# Reading an antibody interface on a Proteus protein

The surface this antibody covers is a patch of short strand segments and neighbouring loops on a periplasmic or exported protein from Proteus. It mixes charged side chains, nonpolar ones and polar amides. Every structure and binding outcome here is an in silico prediction, not a measurement.

Target sequence, possibly a single domain: MRRFLLAGMLMVFSFQAFSASLSTVSKLQFGDEWPFTREEVMLNCRADGAWFVINPATLVQYPLNDIAMTQMKSGKVNAQLIDVILLADPNDPEKKKSVEAIQSAFKLLCDKN

Starting antibody Fv: VH: QVQLQESGAEVMKPGASVKISCKATGYTFTDGYLEWVKQRPGHGLEWIGEINPGNGFTYYNEKFKGKATFTADTSSNTAYMQLSSLTSEDSAVYYCARKEPDGQYWGQGTTLTVSS VL: DIELTQSPATLSVTPGDSVSLSCRASQSINNFLHWYQQKSHESPRLLIKYAKELESGIPSRFSGSGSGTDFTLSINSVETEDFGMYFCQQIYGDPPTFGGGTKLEIK

Computed backbone of the complex, before any changes:
Amino acid sequence: MRRFLLAGMLMVFSFQAFSASLSTVSKLQFGDEWPFTREEVMLNCRADGAWFVINPATLVQYPLNDIAMTQMKSGKVNAQLIDVILLADPNDPEKKKSVEAIQSAFKLLCDKN
Amino acid sequence: QVQLQESGAEVMKPGASVKISCKATGYTFTDGYLEWVKQRPGHGLEWIGEINPGNGFTYYNEKFKGKATFTADTSSNTAYMQLSSLTSEDSAVYYCARKEPDGQYWGQGTTLTVSS
Amino acid sequence: DIELTQSPATLSVTPGDSVSLSCRASQSINNFLHWYQQKSHESPRLLIKYAKELESGIPSRFSGSGSGTDFTLSINSVETEDFGMYFCQQIYGDPPTFGGGTKLEIK
Repeated sequence: MRRFLLAGMLMVFSFQAFSASLSTVSKLQFGDEWPFTREEVMLNCRADGAWFVINPATLVQYPLNDIAMTQMKSGKVNAQLIDVILLADPNDPEKKKSVEAIQSAFKLLCDKN
Repeated sequence: QVQLQESGAEVMKPGASVKISCKATGYTFTDGYLEWVKQRPGHGLEWIGEINPGNGFTYYNEKFKGKATFTADTSSNTAYMQLSSLTSEDSAVYYCARKEPDGQYWGQGTTLTVSS
Repeated sequence: DIELTQSPATLSVTPGDSVSLSCRASQSINNFLHWYQQKSHESPRLLIKYAKELESGIPSRFSGSGSGTDFTLSINSVETEDFGMYFCQQIYGDPPTFGGGTKLEIK
């Protein structure tokens, strides 16, 4: 009886650990800090700690942290460098807009544990 | 099961406007995006753009800005595409489509014929 | 926009033949290419995603290869149900764009 309860508790924790967190964010929420060429994207916080932005038209994902970048570079996932979907920096057209506001949103989405 | 049902074929004169409908069933209409695709005879497929019925956000292929306008009616789970200032170049089959993680779902197509 | 050029425009074959359809991109798109089939009077159907990944429910006689700018859809032993149009689509850039298509027809 106790071992079945422990297995049930582990399954509950495993269920929470395996669930991906997905949030939709928009330009309206971020104002001038919005860095993307589209006005809405999805943020996917994976159970393995990888952070991906997702383009809703193509479903292509773009890594935003080192874990996700490593997965892209190793070929574990199909992903594209995020610069492809970034607006130019209005103060320096040779640079892309900062993603810091989006990274902060990921911290809130992913660090709920 | 996701199903997309488009409105019937249209025959229009140049300069007119037309509104094509796409009724969605089998999923929460306000969750995610519905897209529109044009297919001309002898030409490939062209992505027109998309709408999120839940918040009204749209994204248009630059080629179709000013030509196509998307709306959605959440009370009837129906998306609409209006095409304005019709020319013979607008004669095509128009599809609505939805992408899911497990697959893609397409309407049956609406044939538009623009002739004088 | 990223242009995709499909060749040949038409391919006439007998059932049982093996065929290859070409798609060439105007710039490198890595593996961000999908293949679609469209049978007469039907809507498009996704066959292959990310150049090589067979979509669920698609027969194993279909396969994809290539990366960068040159991509190939192969059909090993064409069946009568395979006749129709085949389109490639790039999802590397915005907007997504399609090739002009290859018609696979009975000889």

Binder residues are marked HC (heavy chain) or LC (light chain), and unmarked residues belong to the target. Numbering runs sequentially along each chain. Each design is compared with the parent sequence, meaning the best one so far.

## Design 1

Quick sanity check on LC Phe32 to Tyr: is a gain, a loss or a wash expected?

Prediction: A large loss. In CDR-L1, LC Phe32 packs against Val60, Ala79 and Gln80. Tyrosine adds only a hydroxyl, yet no reliable pose emerges. The site may suit a plain nonpolar ring better than one with a polar tip.

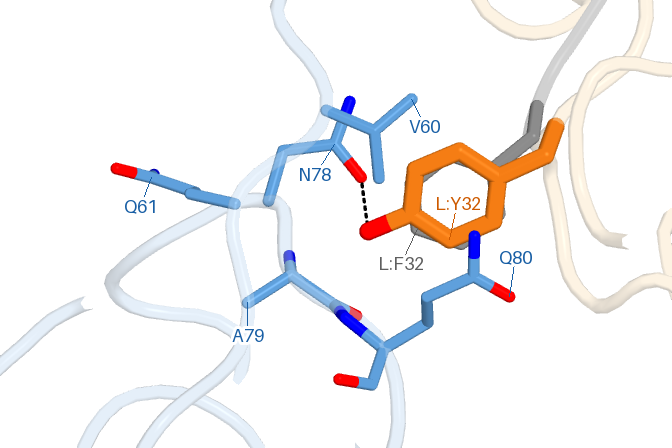
LC Phe32 to Tyr near Val60, Asn78, Ala79 and Gln80, with the old side chain gray, the new one orange and target residues blue. Each close-up shows one of several predicted models, with close polar atoms joined by dashes; some don't hold up in repeat predictions, and the text doesn't count them.

## Design 2

Does predicted binding get worse or better with HC Gly54 to Asn plus LC Ile91 to Val?

Prediction: Better, most likely, and both mutations carry forward. HC position 54, in CDR-H2, makes no lasting target contact before or after. In CDR-L3, the smaller LC Val91 keeps isoleucine's packing against Thr58 and Val60. HC Glu50 gains a hydrogen bond to the Ala57 backbone, but neither mutation can be credited alone.

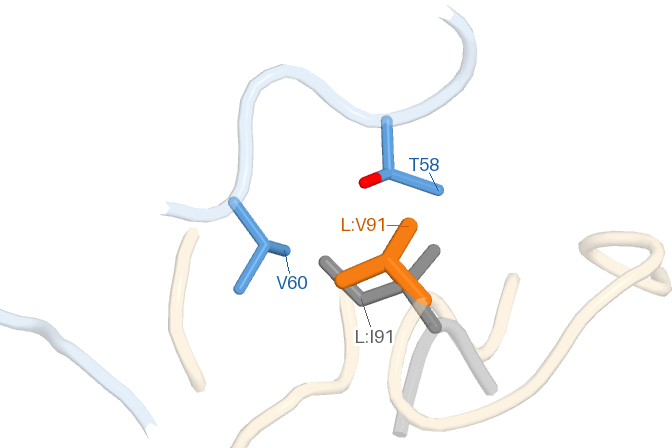
LC Ile91 to Val beside Thr58 and Val60.

## Design 3

Should HC Gly26 to Met with LC Tyr50 to Arg be expected to bind worse than the parent sequence?

Prediction: Yes, far worse. HC Gly26 in CDR-H1 has no stable contact with the target, while LC Tyr50 in CDR-L2 rests against Asn78. The mutant has no dependable pose. Losing either the aromatic ring or glycine's backbone freedom could be responsible.

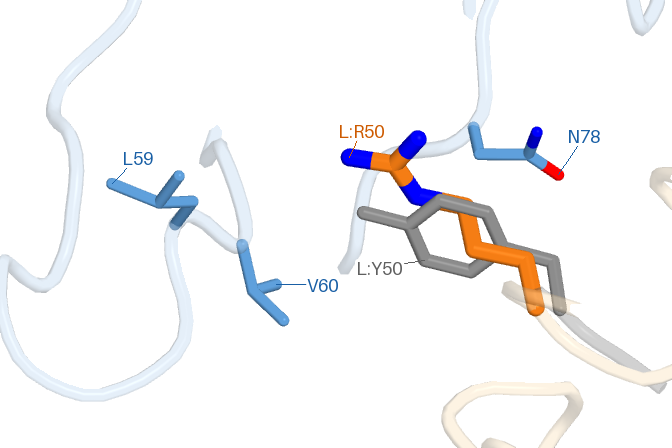
LC Tyr50 to Arg, overlaid on the earlier design's pose, near Leu59, Val60 and Asn78.

## Design 4

What is the verdict on HC Glu100 to Tyr for predicted binding?

Prediction: Favourable; binding goes up, and the mutation joins the parent sequence. The CDR-H3 glutamate only grazes Arg2 and Leu59, and tyrosine grazes just Leu59. HC Lys99 even loses its packing on Leu59 and its hydrogen bond to the Ala57 backbone. These contacts do not explain the gain, though removing a charge near a leucine may help.

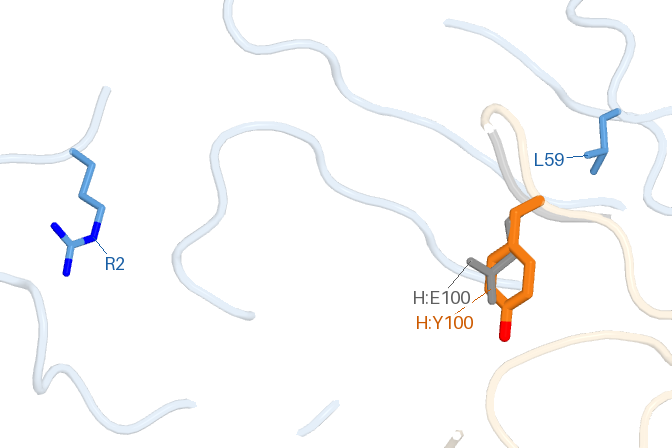
HC Glu100 to Tyr with Arg2 and Leu59.

## Design 5

Is HC Leu34 to Ile predicted to make a stronger binder than the parent sequence?

Prediction: No, weaker. Neither side chain at this CDR-H1 position has a steady hold on the target, so contacts offer no explanation. Any effect is presumably indirect.

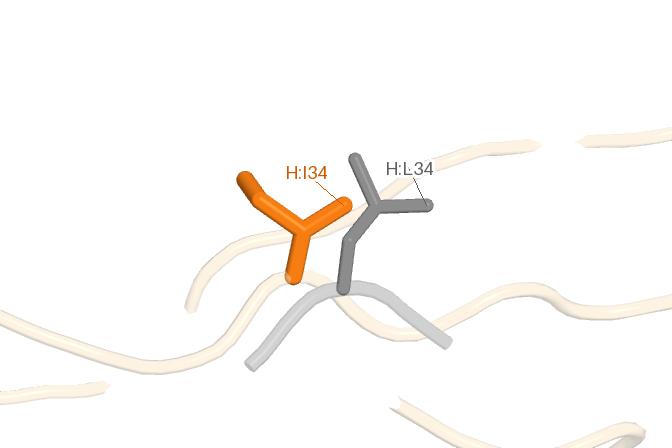
HC Leu34 to Ile, with no target residue close enough to draw.

## Design 6

On the current parent sequence, does LC Phe32 to Tyr rate as positive, negative or null for predicted affinity?

Prediction: Strongly negative, most likely. This time a pose forms. The ring still packs on Val60 and Gln80 but trades Ala79 for Asn78. The tyrosine hydrogen-bonds to Asn78 and to the backbone of Ala79 and Gln80, and LC Tyr92 gains a hydrogen bond to Gln80.

However, LC Asn31 and LC Glu53 both lose their hydrogen bonds to Asn78. The hydroxyl seems to disturb an existing polar network, a reminder that new hydrogen bonds can cost old ones.

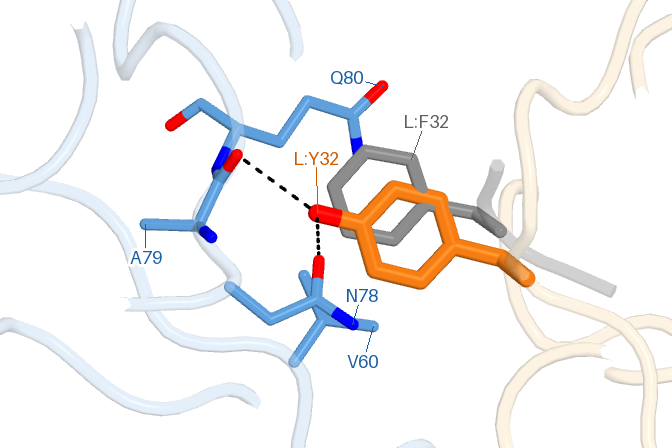
LC Phe32 to Tyr among Val60, Asn78, Ala79 and Gln80.

## Design 7

A quick check on HC Lys99 to Phe: a predicted gain, loss or wash?

Prediction: A gain, which carries forward. In the parent sequence this CDR-H3 lysine merely brushes Leu59, whereas phenylalanine packs against it. HC Glu35 also settles against Ala57, while LC Asp94 loses a hydrogen bond to the target's Asn55. A nonpolar ring probably suits the exposed leucine better than a charged chain does.

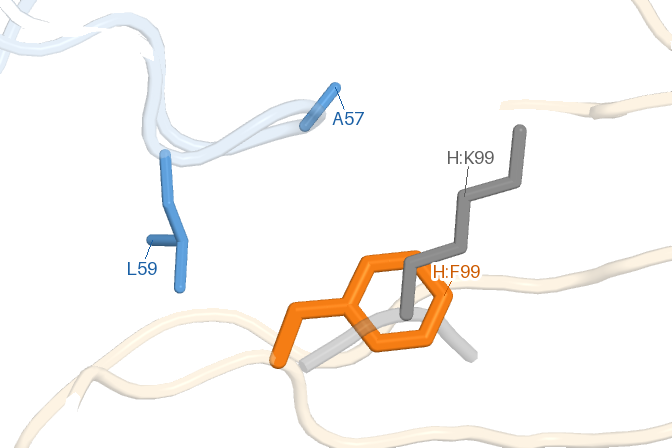
HC Lys99 to Phe beside Ala57 and Leu59.

## Design 8

Is binding expected to get worse or better with HC Asp31 to Gly and LC Asp94 to Leu?

Prediction: Much worse, most likely, with no trustworthy pose. HC Asp31 in CDR-H1 lies against Ser21, and LC Asp94 in CDR-L3 forms a salt bridge with Arg38. Leucine cannot pair with that charge, which is a plausible cause, but the glycine may contribute too.

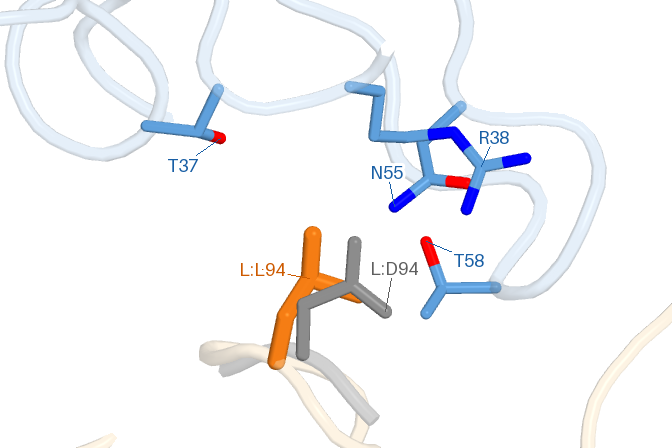
LC Asp94 to Leu near the target's Thr37, Arg38, Asn55 and Thr58.

## Design 9

Should LC Tyr92 to Ile with LC Asp94 to Phe bind worse than the parent sequence in the model?

Prediction: Yes, far worse, and no convincing pose appears. In the parent sequence, LC Tyr92 packs on Gln80 and hydrogen-bonds to it through its own backbone, while LC Asp94 pairs with Arg38. A second setback involving a nonpolar replacement casts suspicion on losing that acid, although neither design isolates it.

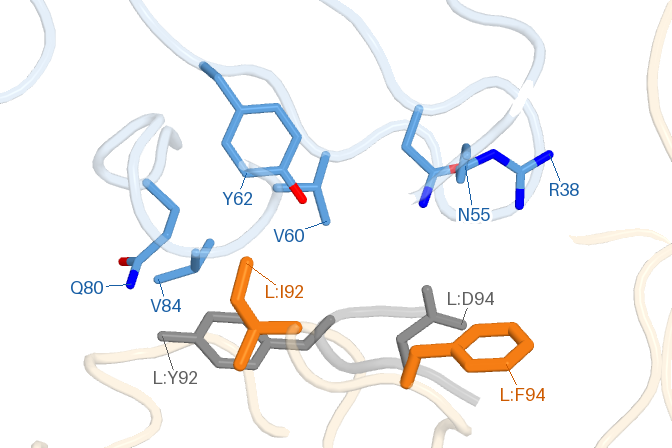
LC Tyr92 to Ile and LC Asp94 to Phe near the target's Arg38, Asn55, Val60 and Gln80.

## Design 10

What verdict does LC Tyr50 to Ser earn for modelled binding?

Prediction: Very unfavourable; binding drops sharply. Serine replaces the ring's packing on Asn78 with a hydrogen bond, and the pose shifts. LC Glu53 lets go of Asn78, HC Tyr33 of Met42, and HC Phe99 of Leu59. HC Phe57 gains packing on Ser26 and Leu28, and LC Asp94 regains its bond to the target's Asn55, without making up the loss. The broad ring may help seat the whole antibody.

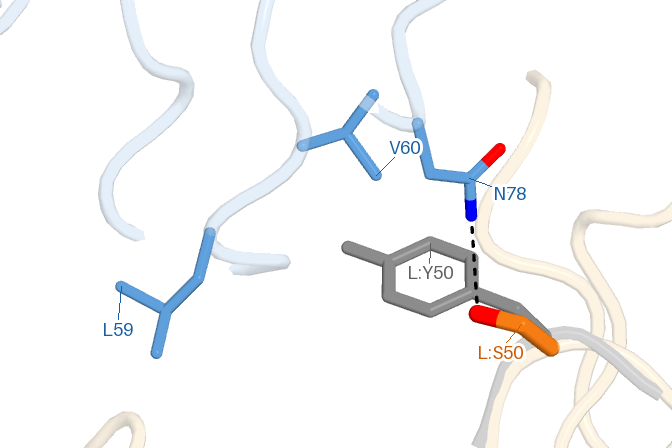
LC Tyr50 to Ser near Leu59, Val60 and Asn78.

## Design 11

Does HC Tyr33 to Ile give a stronger predicted binder?

Prediction: No, a much weaker one. This CDR-H1 tyrosine packs on Thr24, Met42 and Pro56 and hydrogen-bonds to Glu40. Isoleucine touches Thr24, Glu40 and Pro56, but loses Met42 and has no hydroxyl to offer.

The pose moves, bringing HC Glu50 close to the like-charged Glu40. HC Asn55 switches its hydrogen bond from Glu40 to Ser26, and bonds to Gln80 and the Ala57 backbone disappear. Tyrosine's reach and hydroxyl both seem useful here.

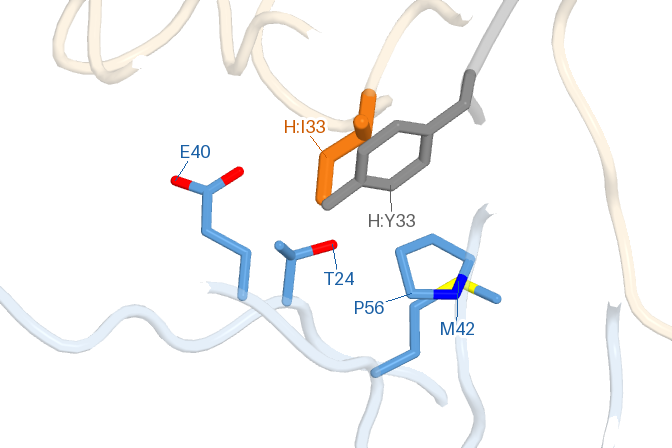
HC Tyr33 to Ile among Thr24, Glu40, Met42 and Pro56.

## Design 12

Is LC Val91 to Ile positive, negative or null for computed affinity?

Prediction: Null, most likely, so valine stays. Both side chains pack against Thr58 and Val60, and the reversion costs only the contact of HC Glu35 with Ala57. Either branched residue appears to fit, which cautions against crediting valine for the gain in Design 2.

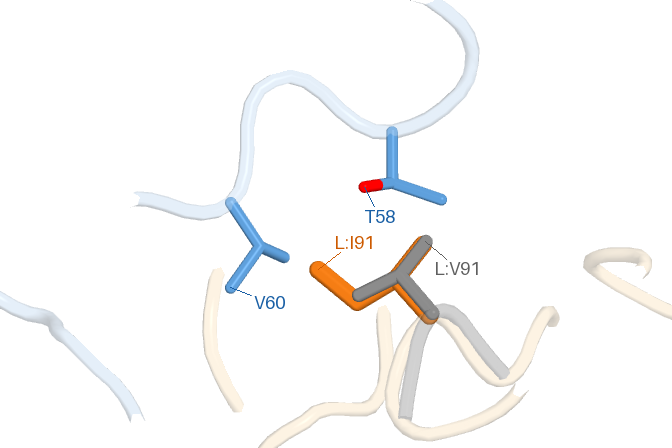
LC Val91 to Ile beside Thr58 and Val60.

## Design 13

Now check LC Tyr50 to Arg on its own: is a gain, a loss or a wash expected?

Prediction: A large loss. Arginine still lies against Asn78, but the pose shifts much as it does with serine: HC Tyr33 leaves Met42, and HC Phe57 meets Ser26 and Leu28. Touching Asn78 is apparently not enough, and the flat aromatic shape may be what counts. This mutation could by itself account for Design 3.

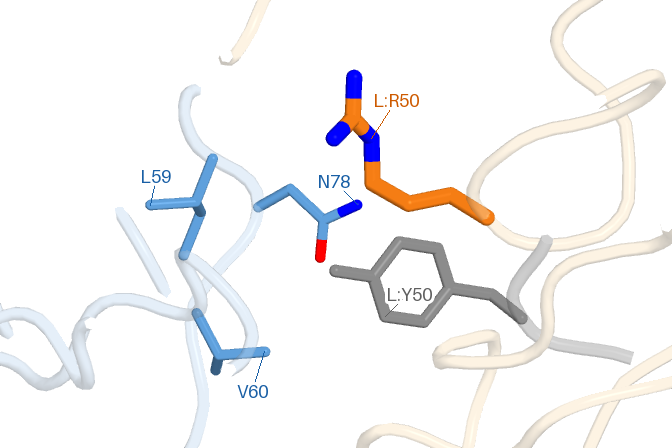
LC Tyr50 to Arg near Leu59, Val60 and Asn78.

## Design 14

Does modelled binding get worse or better with HC Leu34 to Ile, HC Asn55 to Ser, HC Pro101 to Gly and LC Pro95 to Gln together?

Prediction: Better, most likely, and all four carry forward. HC Ser55 in CDR-H2 preserves the hydrogen bond to Glu40. HC Gly101 gives up proline's light touch on Leu59, LC Gln95 newly grazes Thr58, and HC Ile34 still makes no steady contact.

In the shifted pose, HC Tyr100 packs on Met42 and Leu59, LC Asp94 gains a backbone hydrogen bond to the target's Asn55, and HC Glu35 leaves Ala57. Removing the prolines may let both CDR3 loops settle differently, but no single mutation earns the credit. HC Ile34, unfavourable alone, may simply be carried along.

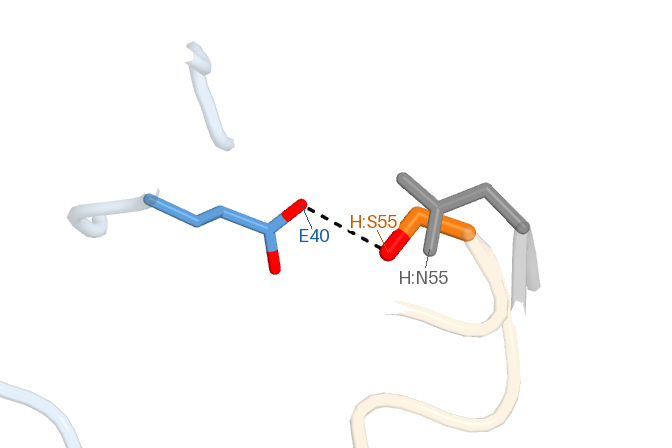
HC Asn55 to Ser beside Glu40.

## Design 15

Is HC Tyr59 to Asp expected to bind worse than the parent sequence?

Prediction: No, about the same, so tyrosine stays. This CDR-H2 position exchanges packing against Arg38 for a salt bridge with it. The charge pair may only offset the lost packing and the cost of stripping water from an acid.

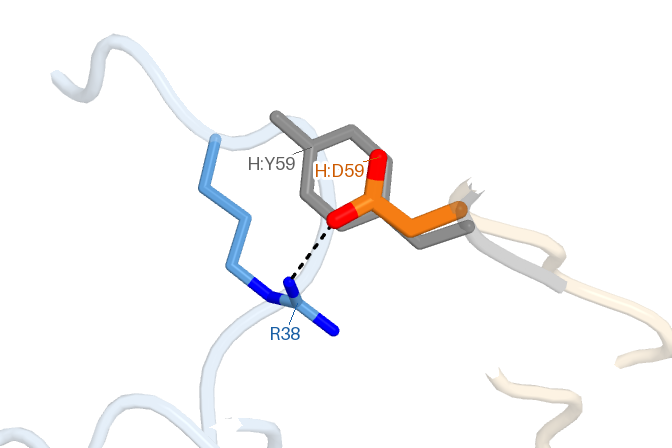
HC Tyr59 to Asp beside Arg38.

## What this target wants

Design 14 is the overall best, with a confidently modelled interface and far better predicted binding than the starting antibody.

Its sequence: VH: QVQLQESGAEVMKPGASVKISCKATGYTFTDGYIEWVKQRPGHGLEWIGEINPNSGFTYYNEKFKGKATFTADTSSNTAYMQLSSLTSEDSAVYYCARFYGDGQYWGQGTTLTVSS VL: DIELTQSPATLSVTPGDSVSLSCRASQSINNFLHWYQQKSHESPRLLIKYAKELESGIPSRFSGSGSGTDFTLSINSVETEDFGMYFCQQVYGDQPTFGGGTKLEIK

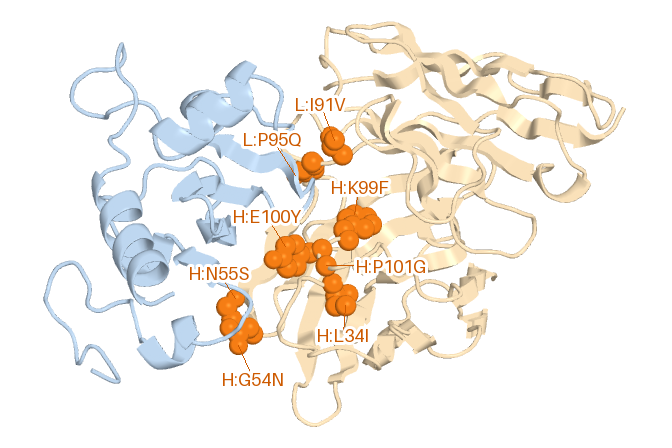
The whole final complex, with the target pale blue, the binder pale orange and side chains that differ from the start as orange spheres.

The predictions favour aromatic cover for the nonpolar patch: HC Phe99 on Leu59, and HC Tyr100 on Leu22, Met42 and Leu59. HC Tyr33 links this region to Glu40, which also takes hydrogen bonds from HC Asn52 and HC Ser55. Arg38 pairs with HC Glu50 and accepts either tyrosine or aspartate at HC position 59.

On the light chain, the predictions favour phenylalanine at LC position 32, tyrosine at LC position 50, and valine or isoleucine at LC position 91. LC Asn31 and LC Glu53 supply hydrogen bonds to Asn78, and LC Tyr92 holds Gln80.

They disfavour adding a hydroxyl to LC Phe32 or removing the rings of LC Tyr50 and HC Tyr33. Nonpolar replacements for LC Asp94 also look risky, though they appear only in paired mutations and its salt bridge is not among the final design's contacts.